User: The target is UPF0251 protein A8806_10217 from Clostridia.

Target sequence: MPRPQKCRCICSRPKVKGFTPVGHESGETVIIGYDEYEAVRLLDYVKLTQEQCAKKMNISRPTVTRIYEEVRQKIADAMVNGKEIRIEGGDVIVCEAMKPECVNEVHCCHRQK

Starting minibinder: SKHRDGTQTFKVEGEKGNVAAILTLTAKGPRFSWELRVIEEKKREHYEAFILIMFLFFERDNQ

Computed backbone of the complex, before any changes:
């Protein structure tokens, strides 16, 4: 039986679409996926450990570490170099929008009470 | 201008393409500071994203 890729669970779709530099700007764009954004939210705002974040997102802890390092580099690049940030994409499932049809996911975050 | 030493300002775009807030980041050597001006005060959930991004660029020493 092949192992399907795990869905990366997020609690809700971000209300923010992006950050547009004002004044000096490079004209380049950095894309941050919804999964990258969620990892930042859980680790830096909610203050979860990486292990707790991995559990909530239904991904491995090494994956959390990699996503977190990459997104921080993207954001720092945009801030230093005046790049636009767009928040879009990512292979994600939104827990608040999920229905019982998602019950086949063993570690879907909407099952945690 | 009053924020020329490594200062970068961003318009924060909400779901409808509106400007929800203005984020200003100032870099001074290895340190960053931030200032967030909220425009749509009744849409507080948008501000979680702003806070997360601000924390990514700062040492966690002012909270």
């Amino acid at each position: 039986m092949p192992r399907p890729q795990k869905c990366r669970c997020i609690c809700s779709r971000p209300k923010v679409k992006g950050f547009t530099p004002v004044g000096h700007e490079s004209g380049e764009t950095v894309i941050i996926g919804y999964d990258e954004y969620e990892a930042v939210r859980l680790l830096d705002y909610v203050k979860l450990t990486q292990e707790q974040c991995a559990k909530k997102m239904n991904i491995s802890r090494p994956t959390v570490t990699r996503i977190y390092e990459e997104v921080r580099q993207k954001i720092a690049d945009a801030m230093v170099n005046g790049k636009e940030i767009r928040i879009e994409g990512g292979d994600v499932i939104v827990c608040e929008a999920m229905k019982p049809e998602c019950v086949n996911e063993v570690h879907c975050c909407h099952r945690q009470k | 201008s009053k924020h020329r030493d490594g200062t970068q300002t961003f318009k924060v775009e909400g779901e409808k393409g509106n400007v929800a807030a203005i984020l200003t980041l100032t870099a001074k050597g290895p340190r960053f500071s931030w200032e967030l001006r909220v425009i749509e005060e009744k849409k507080r959930e948008h501000y979680e994203a702003f806070i997360l991004i601000m924390f990514l660029f700062f040492e966690r020493d002012n909270q």

Advisor: All structures and binding changes here are computed by a model, not measured.

User: What does Glu15→Asp/His46→Val do to the binder?

Advisor: Predicted affinity decreases. The edits shorten a loop acid and put a β-branched residue in the helix. Neither design docks reliably, so contacts offer no explanation, and the start remains the reference.

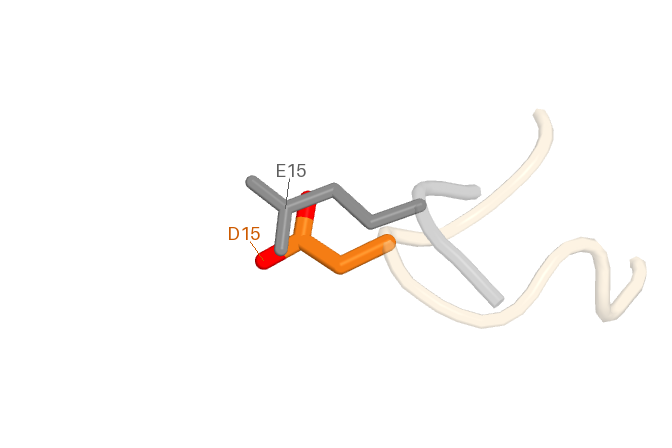
Glu15→Asp, with the old binder laid onto the new pose, the old side chain gray and the new orange; target residues, otherwise blue, are too distant to appear. These views use one predicted model apiece and draw its polar contacts as dashes; some don't hold up in repeat predictions, and the text doesn't count them.

User: And Thr9→Ala/Leu23→Glu?

Advisor: It also ranks lower, again without a dependable pose. Both replacements suit strands less well, which may unsettle the binder's sheet.

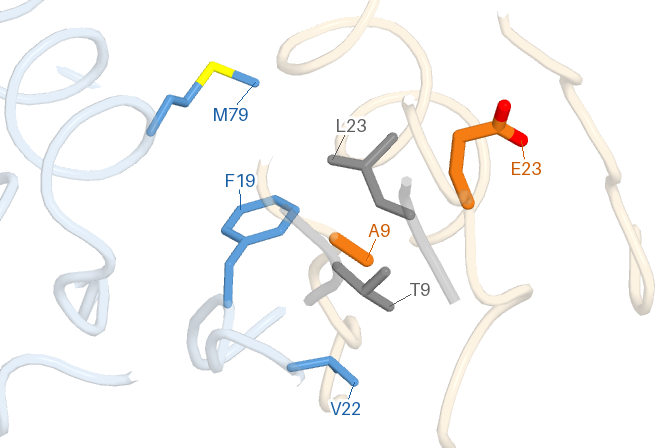
Thr9→Ala/Leu23→Glu, with target Phe19, Val22 and Met79.

User: What about Glu13→Ile/Lys43→Asn?

Advisor: Predicted binding is greatly improved, making this the reference. A defined complex appears: the backbone of binder Ile13 hydrogen-bonds to that of target Lys17 and Gly18, pairing the strands, while the binder's loop residue Asn43 rests against target Lys15. Removing a positive charge near that lysine may help, but this step cannot separate the edits.

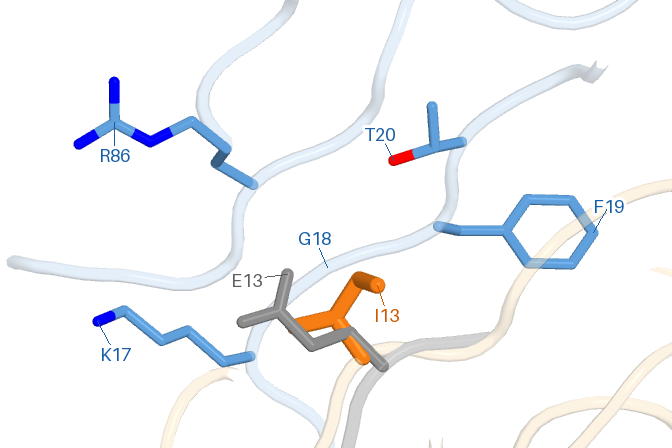
Glu13→Ile, with target Lys17 to Thr20 and Arg86.

User: How does Ile13→Lys/Ile53→Thr fare?

Advisor: It underperforms in silico. Binder Lys13 preserves the strand pairing. In the helix, Ile53 touches target Tyr37, Val40, Arg41 and Tyr45, whereas threonine reaches only Val40, a possible source of the loss.

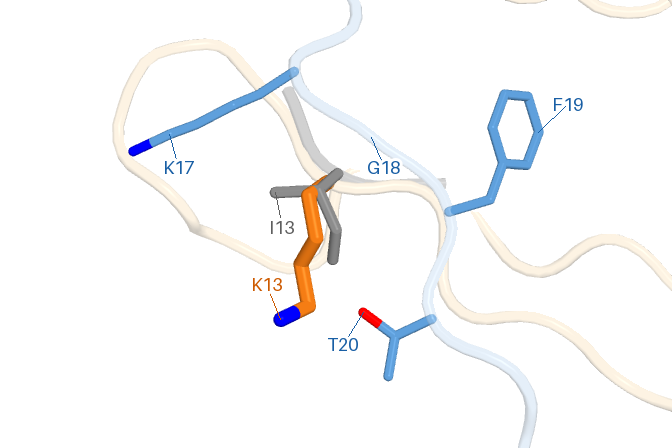
Ile13→Lys, with target Lys17 to Thr20.

User: And Phe50→Tyr/Ile53→Met?

Advisor: This pair is predicted to weaken binding. Binder Phe50 nestles among target Val16, Phe19, Tyr37 and Ile87. Tyrosine leaves Phe19 and Ile87 and hydrogen-bonds to the target backbone at Arg13 and Lys15, suggesting that its hydroxyl draws the ring out of a hydrophobic site. Binder Met53 also loses target Val40.

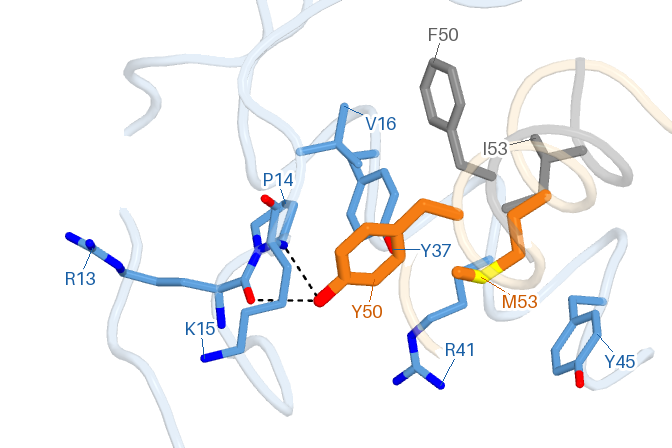
Phe50→Tyr/Ile53→Met, with target Arg13 to Val16, Tyr37, Arg41 and Tyr45.

User: What happens with Gly14→Lys/Phe58→Tyr?

Advisor: Predicted affinity decreases sharply, and the pose becomes uncertain. Binder Gly14 only grazes target Lys15 and Lys17, and Phe58 has no consistent partner. Another lysine there could bring repulsion or crowding, though the tyrosine may contribute.

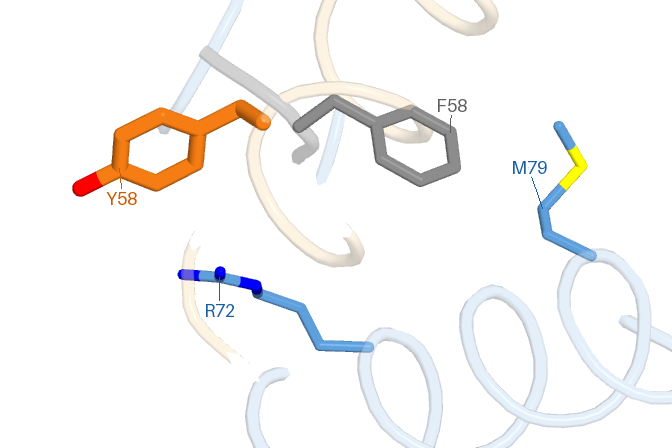
Phe58→Tyr, laid onto the earlier design's pose, with target Arg72 and Met79.

User: What about Ile53→Thr alone?

Advisor: Predicted binding is reduced. Threonine keeps target Val40 and adds Asp44 but gives up Tyr37, Arg41 and Tyr45. New contacts elsewhere, with target Phe19, Ala76 and Met79, apparently fail to compensate.

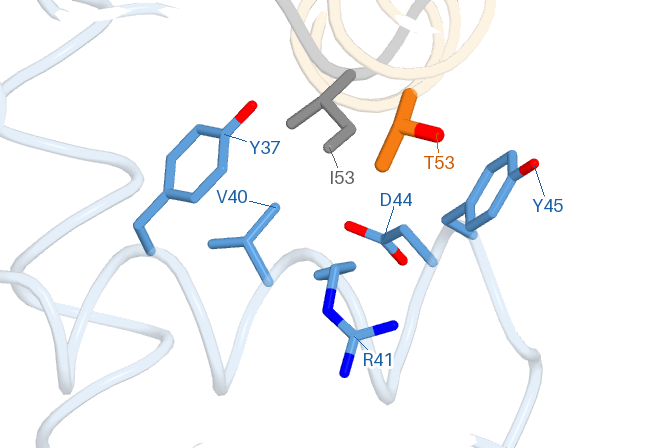
Ile53→Thr, with target Tyr37, Val40, Arg41, Asp44 and Tyr45.

User: And Lys11→Tyr?

Advisor: It ranks lower. Either strand residue pairs its backbone with target Thr20 and lies against Val22, so the contacts leave the drop unexplained.

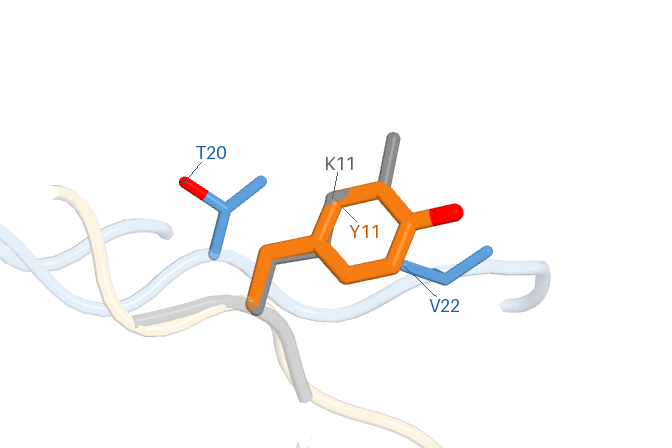
Lys11→Tyr, with target Thr20 and Val22.

User: How does Ile51→Ser compare?

Advisor: Predicted affinity increases greatly, and this becomes the reference. Ile51, in the binder's helix, leans on target Phe19, while serine makes no lasting contact. Binder Met54 now reaches Phe19 instead, and binder Phe10 and Phe57 gain target Met79 and Val40, respectively. A smaller side chain probably lets the helix settle better.

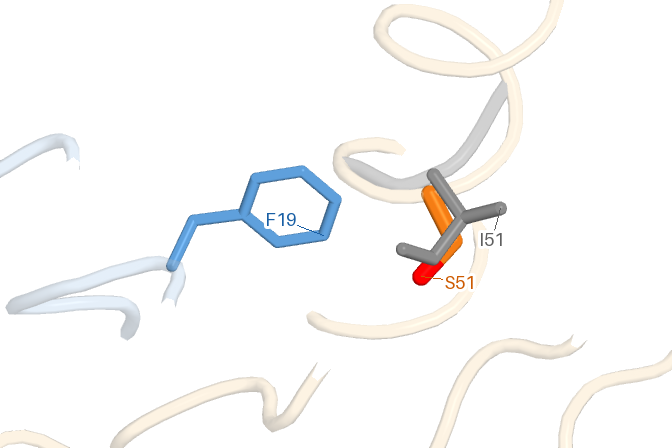
Ile51→Ser, with target Phe19.

User: What does Asn43→His/Phe57→Val do?

Advisor: Predicted binding is essentially unchanged, so the reference stays. Histidine meets target Lys15 as asparagine does. Valine, in the helix, keeps target Arg72 and Ile75 but loses Val40, while binder Asp61 trades contact with target Ala76 for a salt bridge to Arg72.

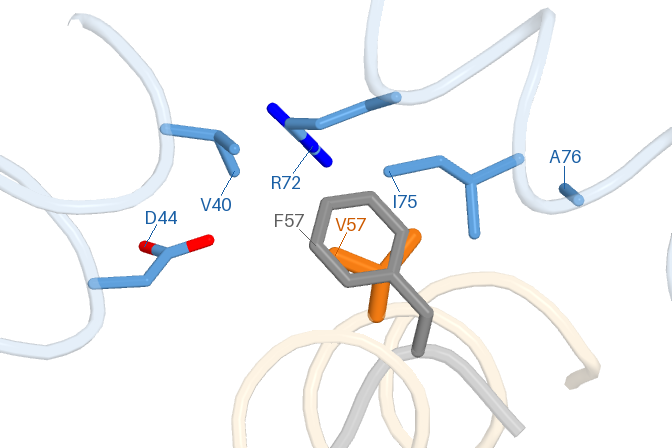
Phe57→Val, with target Val40, Asp44, Arg72, Ile75 and Ala76.

User: And the reversal, Ile13→Glu?

Advisor: It ranks about level, and Ile13 is retained. The backbone bonds to target Lys17 and Gly18 survive, despite the like charge of target Glu84 nearby. This side chain seems to matter little here, hinting that Lys43→Asn drives the earlier gain, although the background now differs.

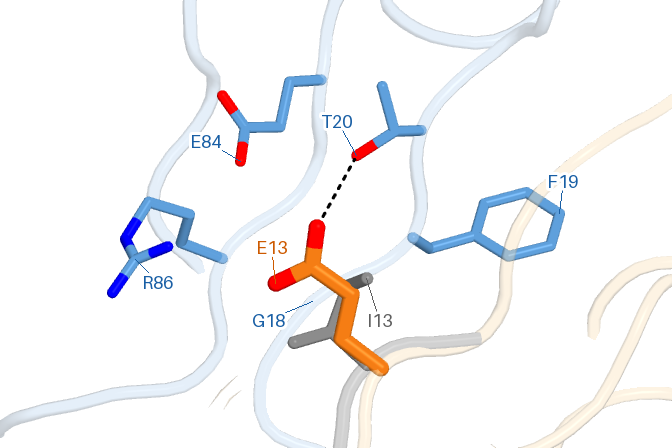
Ile13→Glu, with target Gly18 to Thr20, Glu84 and Arg86.

User: What about Ile53→Ser/Phe57→Val?

Advisor: It outperforms the reference in silico and replaces it. Binder Ser53 gives up target Tyr37, Arg41 and Tyr45 but keeps Val40 and hydrogen-bonds to Asp44, a bond threonine does not show. Binder Val57 exchanges target Val40 for Ala76, still touching Arg72 and Ile75, and binder Gln8 gains a hydrogen bond to the backbone of target Met79. The polar bonds, or the joint fit of smaller residues, may explain the gain; serine is not tested alone.

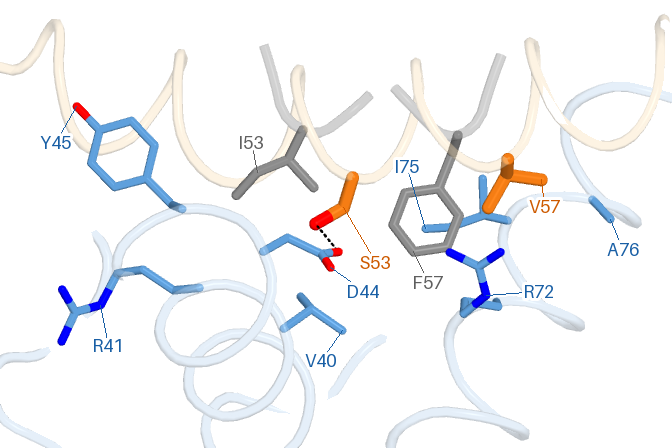
Ile53→Ser/Phe57→Val, with target Val40, Asp44, Arg72, Ile75 and Ala76.

User: And Met54→Phe/Phe58→Leu?

Advisor: Predicted binding is greatly reduced. Both helix positions keep their target partners: Phe19, Ile75, Met79 and Ile85 for position 54, and Met79 for 58. Farther away, binder His46 loses target Pro14 and its hydrogen bond to Lys15, and binder Glu48 no longer rests on target Tyr45. A rigid ring replacing flexible methionine may displace the helix, though either edit could be responsible.

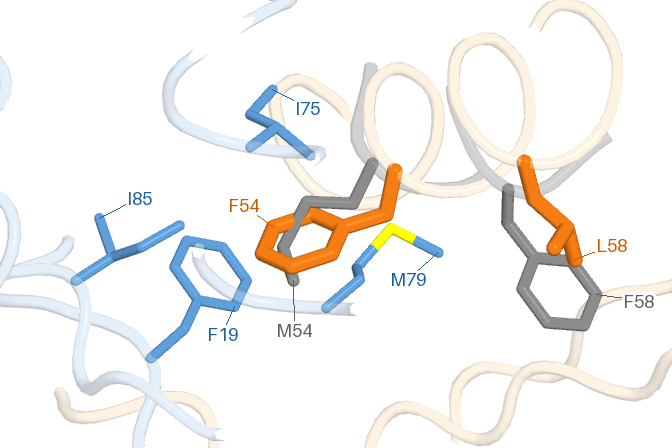
Met54→Phe/Phe58→Leu, with target Phe19, Ile75, Met79 and Ile85.

User: How does Thr9→Ile/His46→Tyr fare?

Advisor: Predicted affinity holds roughly steady, and neither edit is kept. Binder Ile9 preserves backbone pairing with target Val22. Tyrosine swaps histidine's hydrogen bond to target Lys15 for one to Ser12 and adds packing against Val16 and Tyr37, without evident net benefit.

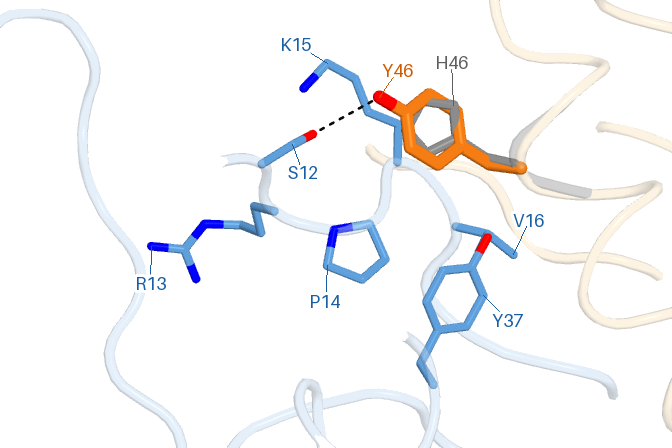
His46→Tyr, with target Ser12 to Val16 and Tyr37.

User: What about Leu25→Trp/Phe58→Met?

Advisor: This step is predicted to weaken binding. On the binder's second strand, tryptophan presses against target Met79, which leucine only brushes, and position 58 keeps touching it too. However, binder Glu48, Phe50 and Leu52 lose packing with target Tyr45, Ile87 and Asp44, respectively, perhaps because the added bulk shifts the helix.

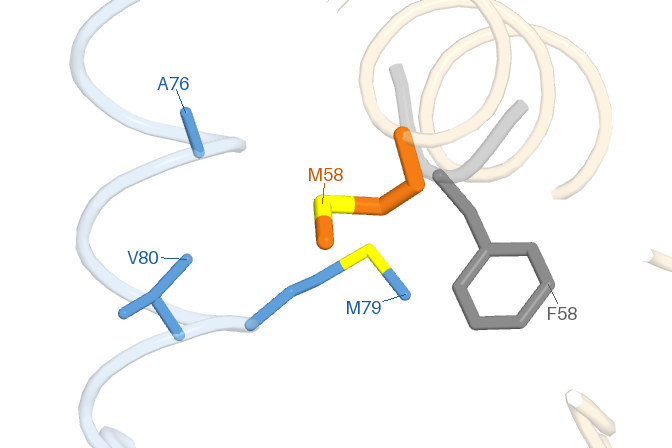
Phe58→Met, with target Ala76, Met79 and Val80.

User: And Gln8→Met/Ser51→Tyr?

Advisor: It ranks far lower. Methionine lacks glutamine's amide, losing the hydrogen bond to target Met79 and touching His24 instead. Binder Ser51 skims target Phe19, whereas tyrosine finds no stable partner, and binder His46 loses its bond to target Lys15. Both the missing amide and renewed bulk at 51 are plausible causes.

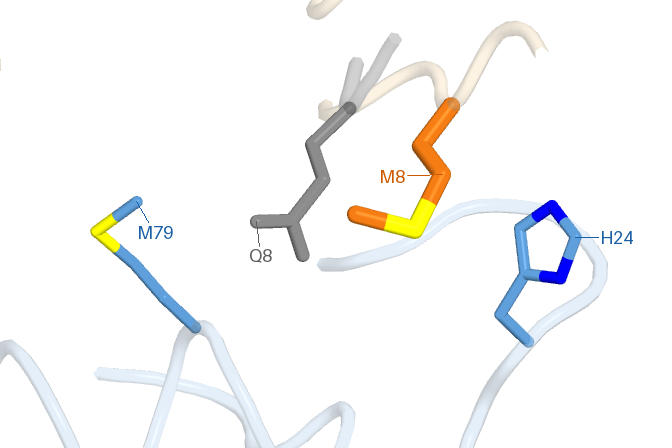
Gln8→Met, with target His24 and Met79.

User: Which design ranks highest, and what does this target want?

Advisor: The best carries Glu13→Ile/Lys43→Asn/Ile51→Ser/Ile53→Ser/Phe57→Val, with a confidently modelled interface and predicted binding far above the start.

Its sequence: SKHRDGTQTFKVIGEKGNVAAILTLTAKGPRFSWELRVIEEKNREHYEAFSLSMFLVFERDNQ

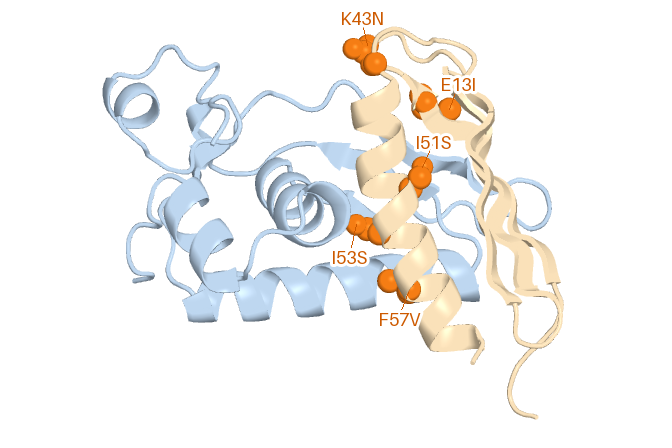
The final complex, with the target pale blue, the binder pale orange and side chains that differ from the start as orange spheres.

The predictions favor a binder strand whose positions 9, 11 and 13 pair through their backbones with the target stretch from Lys17 to Val22, with Gln8 bonding to target Met79. The binder's helix supplies the hydrophobic core of the interface: Phe50 and flexible Met54 against target Phe19, Ile75 and Ile85, and Phe58 against Met79. Around it, they favor a small residue at 51, serine at 53 facing target Asp44 together with compact valine at 57, and asparagine or histidine at 43 beside target Lys15.

They disfavor bulk at binder position 51, threonine at 53 and tyrosine at 11. Paired edits also suggest, less firmly, avoiding lysine at 14 or 43, a ring hydroxyl at 50 and large aromatics at 25 or 54.